The target is the ribbon-helix-helix protein CopG domain-containing protein from Acidobacteriota.

Target sequence: MAILDTETTAISEADRAANRVCPVTVKLTQEEHRAVTEHAEELGQARSEWMRDVILRELQTSSNDPLLEEVVGIRLLLINVLRPLAGGQQIAAEAFDKLLEHVGTRKQEIVQKMVSARRT

Starting minibinder sequence: SPPLSEKQTRDIVEALALLASFPAFLRLLRTPEGRREIREVLEEYAGRPLSDEEFDALVRAGIKAAQ

Co-folded model of the target and the binder:
Amino acid sequence: MAILDTETTAISEADRAANRVCPVTVKLTQEEHRAVTEHAEELGQARSEWMRDVILRELQTSSNDPLLEEVVGIRLLLINVLRPLAGGQQIAAEAFDKLLEHVGTRKQEIVQKMVSARRT
Amino acid sequence: SPPLSEKQTRDIVEALALLASFPAFLRLLRTPEGRREIREVLEEYAGRPLSDEEFDALVRAGIKAAQ
Repeated sequence: MAILDTETTAISEADRAANRVCPVTVKLTQEEHRAVTEHAEELGQARSEWMRDVILRELQTSSNDPLLEEVVGIRLLLINVLRPLAGGQQIAAEAFDKLLEHVGTRKQEIVQKMVSARRT
Repeated sequence: SPPLSEKQTRDIVEALALLASFPAFLRLLRTPEGRREIREVLEEYAGRPLSDEEFDALVRAGIKAAQ
């Protein structure tokens, strides 16, 4: 059946080859429709492909705040560089690389502790 | 407030220079929120507030030292 909501219901040959056969329909205001269409055109992307990418990205988004993780990571890194410098030590490249690895694993844990601390 | 010591200045500039190679650090410096967070760490290290002029000068020196 051709669904006469012309914005989202067509299935192309590329969609079939990729096994993308499940249409999803959303109703937008005229202004919303124009904004979505213009945005996809600015990206050089078909509107349906842009919408698919947005949906998949949102589904992959955890409850984590990526900006908060970046802030926590940079703060932790800066503190752990300044501490040995204050003590008159130099920072070897290997020590700095290990610090980066440690910060990468710790920043998610620290964000979760900050969220949890609000309950107390 | 008293000026930063020569050691405090060197420590801060060296730390900023080390971080200047990371895109995430540079992204934070472009936002008011990120600059505030970085400034707070430097102020804790220095044991006093930094003026806008002091902070901007330290950042410029760190970026320059990384080149």

All structures and effects on binding described here are computed predictions, not laboratory measurements.

## Variant 1: E37->W and I38->L

Both substitutions fall in binder helix 3. E37 contacts target V71 and holds target R75 through a salt bridge and a backbone hydrogen bond, while I38 grazes target I74 and L78. The variant is predicted to bind far more weakly, so the starting design remains the incumbent. No reliable complex emerges. Tryptophan may be too bulky beside target R75, although the two effects cannot be separated.

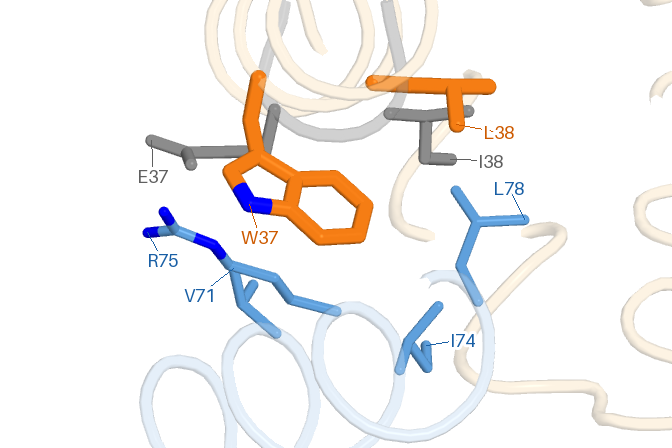
E37->W and I38->L near target V71, I74, R75 and L78, with old side chains in gray, new ones in orange and target residues in blue. In every panel, a dashed line is a polar contact in that particular model; the text counts only contacts that most of the models share.

## Variant 2: R30->K

R30, in binder helix 2, has no consistent contact with the target. The substitution is predicted to be harmless, but is not kept. Lysine also stays clear of the target, while binder I38 gains a contact with target L78. Exchanging positive side chains outside the interface probably matters little.

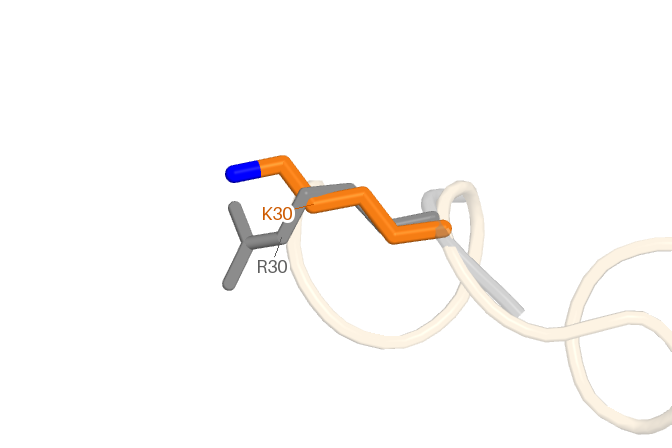
R30->K, with no target residue near enough to draw.

## Variant 3: Y45->A

Y45, in binder helix 3, rests against target L82 and A86. Alanine comes out behind in the prediction, and the binder's placement becomes uncertain. A methyl group likely cannot cover the nonpolar patch that the ring reaches.

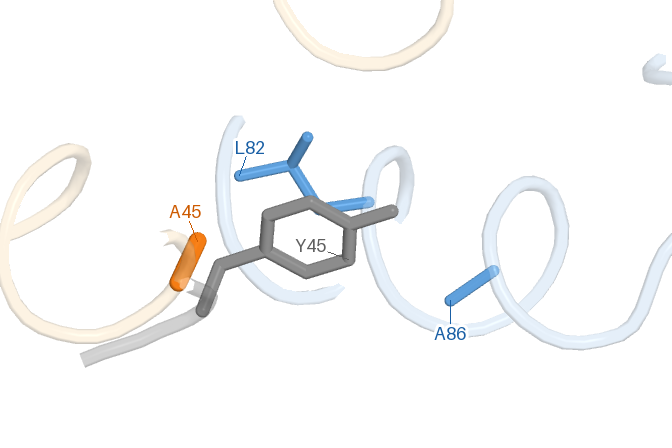
Y45->A beside target L82 and A86.

## Variant 4: E14->P

E14 lies within binder helix 1, against target L85. With proline, the design is a much poorer predicted binder and has no dependable bound structure. Proline lacks the amide hydrogen needed for helical hydrogen bonding, so it probably distorts this interface helix.

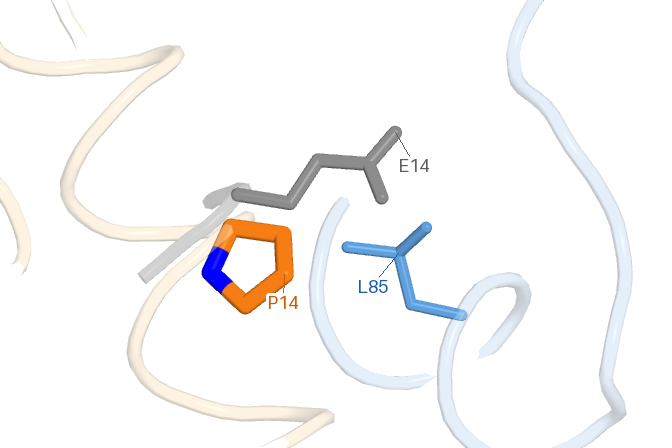
E14->P beside target L85.

## Variant 5: E14->L

The same binder glutamate, touching target L85, now becomes leucine. This variant is predicted to bind more weakly. Its contacts are too uncertain to explain the loss, since leucine would ordinarily suit both a helix and a nonpolar neighbor.

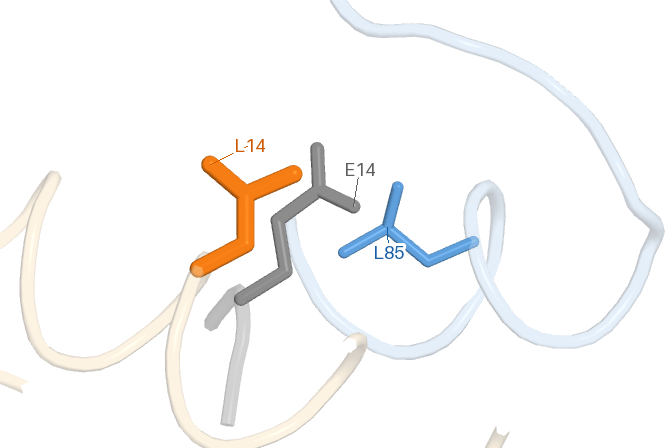
E14->L beside target L85.

## Variant 6: L16->V and L28->Y

L16, in binder helix 1, only brushes target L78, whereas L28, in helix 2, sits against target V71 and I74. Together the substitutions are predicted to be harmful, leaving no well-defined complex. Tyrosine may crowd the target helix, or valine may weaken the binder's own packing.

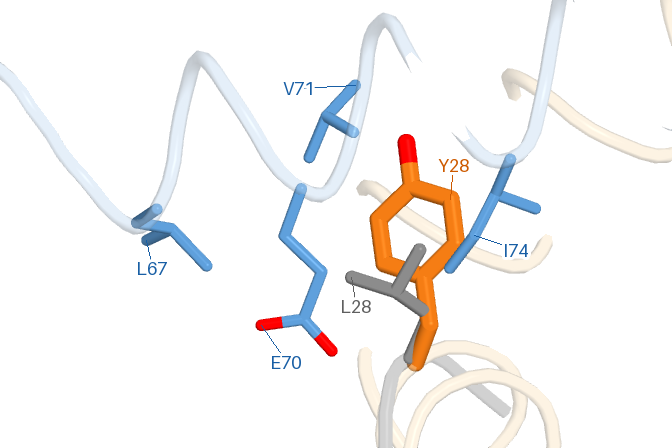
L28->Y among target L67, E70, V71 and I74.

## Variant 7: E40->W

E40, in binder helix 3, forms a salt bridge with target R75. Tryptophan makes the design a poorer predicted binder. The model cannot place it reliably, perhaps because a large, uncharged ring fits badly at this polar edge of the interface.

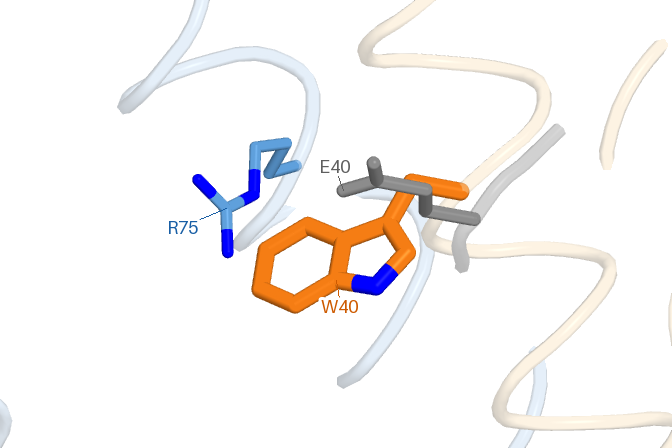
E40->W beside target R75.

## Variant 8: R27->H and E37->Y

R27, in binder helix 2, makes a salt bridge with target E70, and binder E37 engages target V71 and R75. The pair comes out behind in the prediction, with no trustworthy binding arrangement. A second aromatic at position 37 again suggests crowding near target R75, though neither has been tried alone.

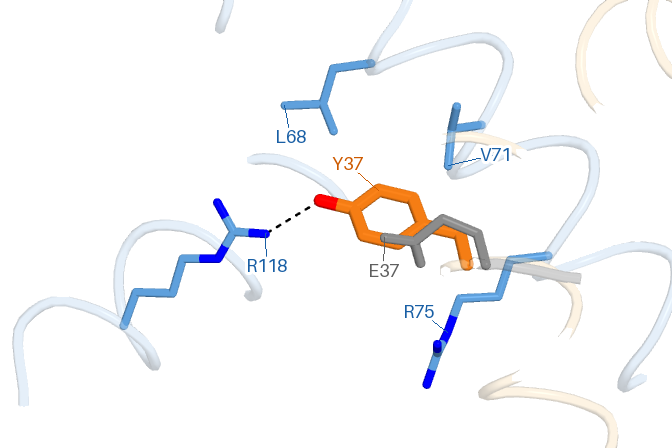
E37->Y with target L68, V71, R75 and R118.

## Variant 9: L28->E

Binder L28, which lies against target V71 and I74, changes on its own. Glutamate is predicted to be very harmful, and the interface can no longer be defined. The likely cost is burying a charge against nonpolar side chains, close to the negative target E70.

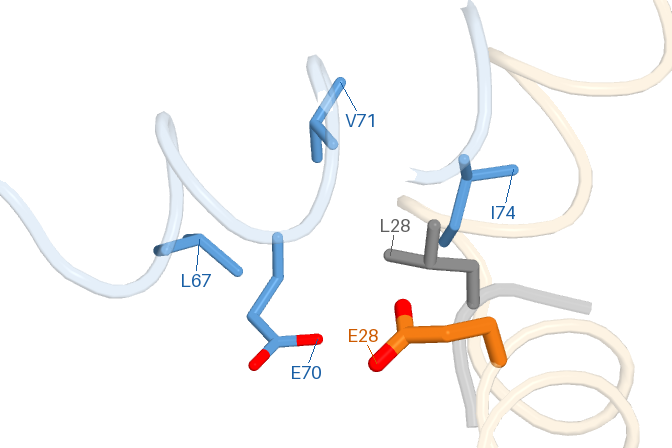
L28->E among target L67, E70, V71 and I74.

## Variant 10: E14->T and L19->V

In binder helix 1, E14 touches target L85 and L19 touches target L77 and L78. The variant is predicted to bind more tightly and becomes the incumbent, carrying both substitutions forward. T14 and V19 keep those contacts, binder A15 gains target V81, and binder E40 loses its salt bridge with target R75. Shorter side chains may let the helix settle closer, but neither substitution can be credited alone.

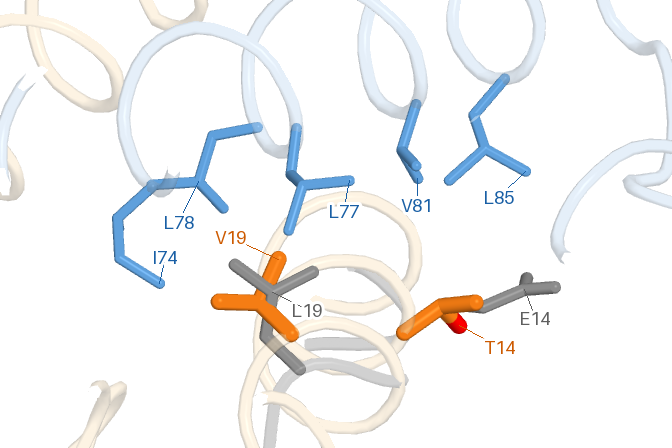
L19->V and E14->T with target I74, L77, L78, V81 and L85.

## Variant 11: R27->H

Binder R27, still paired with target E70, is now replaced by itself. Predicted binding is about the same, and the incumbent keeps arginine. Histidine makes no lasting target contact, which suggests that this salt bridge contributes little.

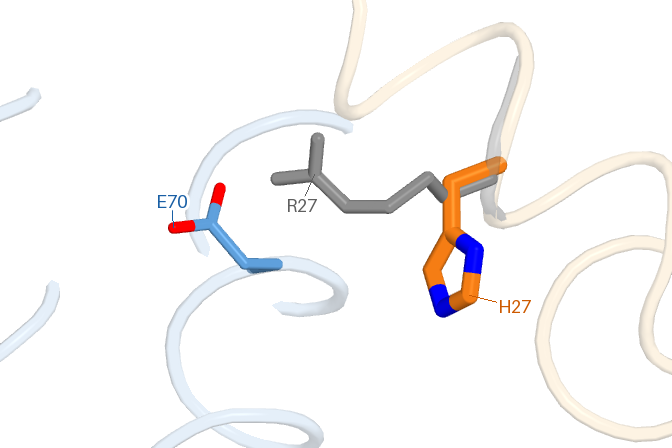
R27->H beside target E70.

## Variant 12: V41->I

In the incumbent, V41 of helix 3 meets target R75, L78 and I79. Isoleucine comes out level in the prediction and is not adopted. It retains target R75 and L78 but loses I79, so either branched nonpolar side chain appears adequate.

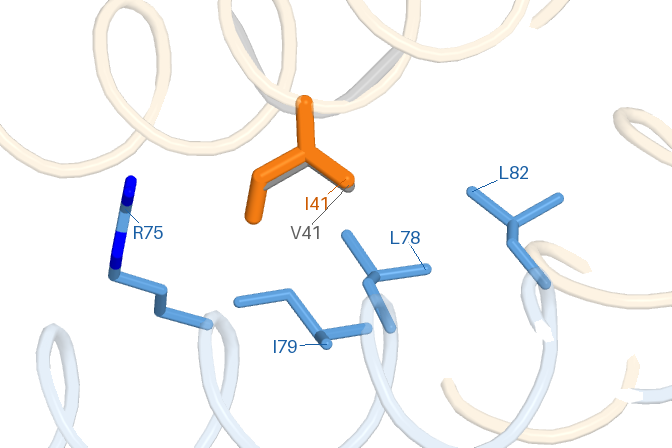
V41->I with target R75, L78, I79 and L82, the old binder superimposed on the new pose.

## Variant 13: L16->V and V19->K

Binder L16 has only glancing contact with target L78, while binder V19 nestles against target L77 and L78. This combination is predicted to bind far more weakly and yields no credible complex. A lysine charge in that nonpolar patch is a plausible cause, although L16->V may contribute.

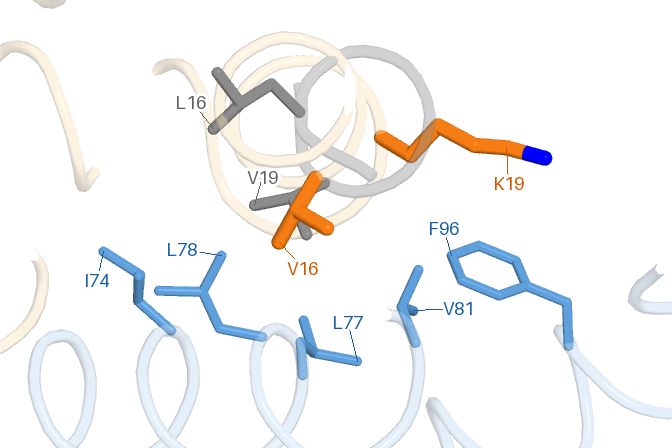
V19->K and L16->V with target I74, L77, L78, V81 and F96.

## Variant 14: L16->F and Y45->V

Binder L16, at the fringe of target L78, grows, while binder Y45, covering target L82 and A86, shrinks. The variant comes out far behind in the prediction, with its placement unresolved. Losing the tyrosine ring probably hurts, as with Y45->A, and phenylalanine may also disturb the binder's core.

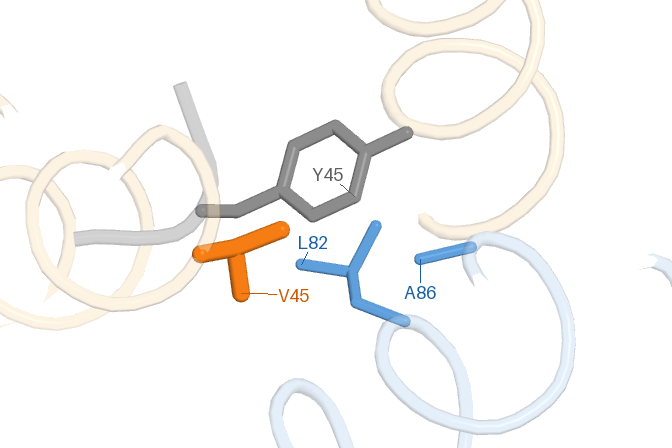
Y45->V beside target L82 and A86.

## Variant 15: L28->A

In the incumbent, L28 contacts target L67, E70, V71 and I74. Trimming it to alanine is predicted to be harmless, though leucine is retained. A28 just reaches target V71, while binder L16 gains contact with target L78 and binder T31 with target L67. These additions may compensate, and the position seems to tolerate a small side chain better than a negative one.

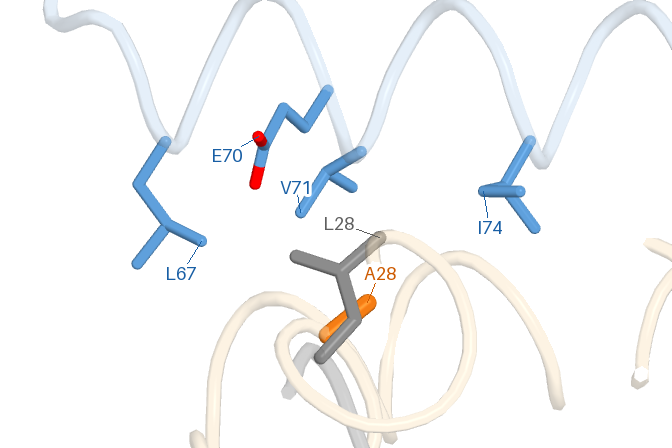
L28->A among target L67, E70, V71 and I74.

## Variant 16: L42->I

L42, in binder helix 3, lightly touches target L82. The variant is neither a better nor a poorer predicted binder, and the incumbent stands. Isoleucine has no persistent target contact, so the original one was probably dispensable.

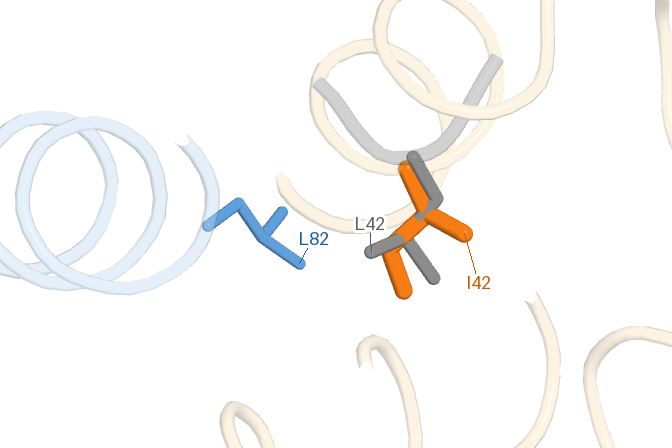
L42->I beside target L82.

## Variant 17: E37->G

Binder E37 lies against target V71 and forms a salt bridge with target R75. Glycine comes out ahead in the prediction and joins the incumbent. G37 makes a backbone hydrogen bond to target R75, and binder E40 recovers its salt bridge with that arginine. Binder E33 gains target L67, while binder R27 loses its pairing with target E70. Removing the side chain may give target R75 room to settle, consistent with the poorer predictions for variants carrying aromatics here.

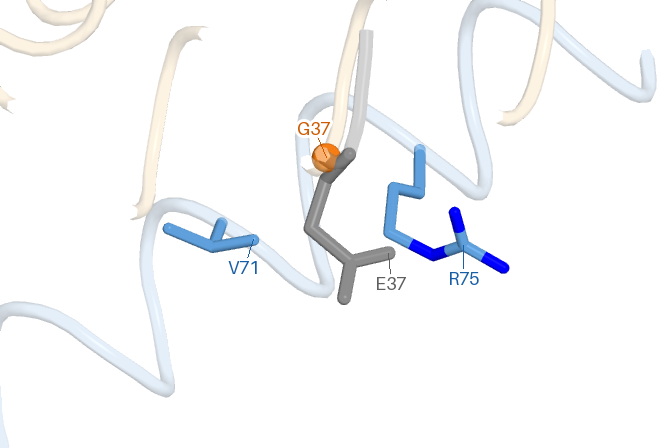
E37->G beside target V71 and R75.

## Variant 18: F22->D

F22, in the loop between binder helices 1 and 2, contacts target I74, L77 and L100. Aspartate is predicted to be helpful, and this variant becomes the incumbent. D22 keeps only target L77, the salt bridge from binder R27 to target E70 returns, and binder L18 loses target V81. These contacts do not readily explain the gain, though aspartate might favor a suitable loop shape.

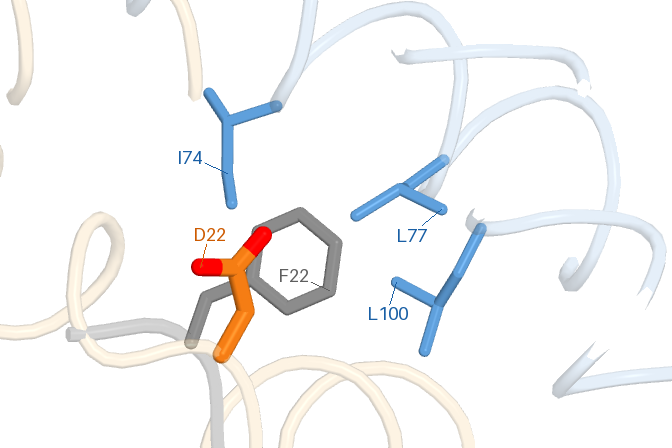
F22->D with target I74, L77 and L100.

## Variant 19: I12->W

I12, in binder helix 1, makes marginal contact with target L82. With tryptophan, the design is predicted to bind more weakly, so isoleucine stays. W12 makes fuller contact with target L82, but binder D22 loses target L77 and binder Y45 loses target A86. The large ring may nudge the rest of the interface out of position.

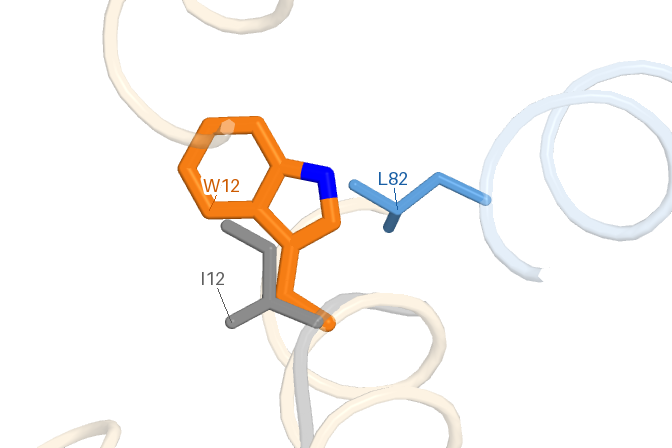
I12->W beside target L82.

## The final design and what the predictions favor

The best design overall is variant 18, which carries E14->T, L19->V, F22->D and E37->G. It is predicted to bind far more tightly than the starting design, with a confidently modelled interface.

Final sequence: SPPLSEKQTRDIVTALALVASDPAFLRLLRTPEGRRGIREVLEEYAGRPLSDEEFDALVRAGIKAAQ

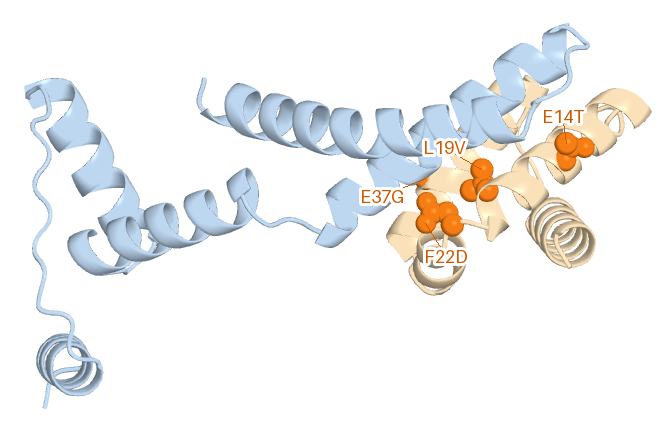
The whole final complex, with the target in pale blue, the binder in pale orange and side chains that differ from the start as orange spheres.

The predictions favor a binder that covers the target's nonpolar helical surface with compact, uncharged side chains. At the center, binder A15 meets target V81 and L82, and binder V19 meets target I74, L77 and L78. Binder F25, L28, I38 and V41 extend that cover across target V71, I74, L78 and I79, with alanine tolerated at position 28 and isoleucine at 41. A large side chain is preferred at binder Y45, over target L82 and A86. Binder K7, D11 and T14 surround target L85, and binder L18 reaches target I91 and F96.

Around target R75, the favored arrangement is glycine at binder position 37, offering a backbone hydrogen bond, with binder E40 supplying a negative charge. Aspartate is preferred to phenylalanine at loop position 22, while the salt bridge from binder R27 appears optional.

On the binder, the predictions disfavor proline or leucine at 14, glutamate at 28, tryptophan at 12 or 40, and a small residue at 45. Lysine at 19 and aromatics at 28 or 37 also look best avoided, although that evidence comes only from paired substitutions.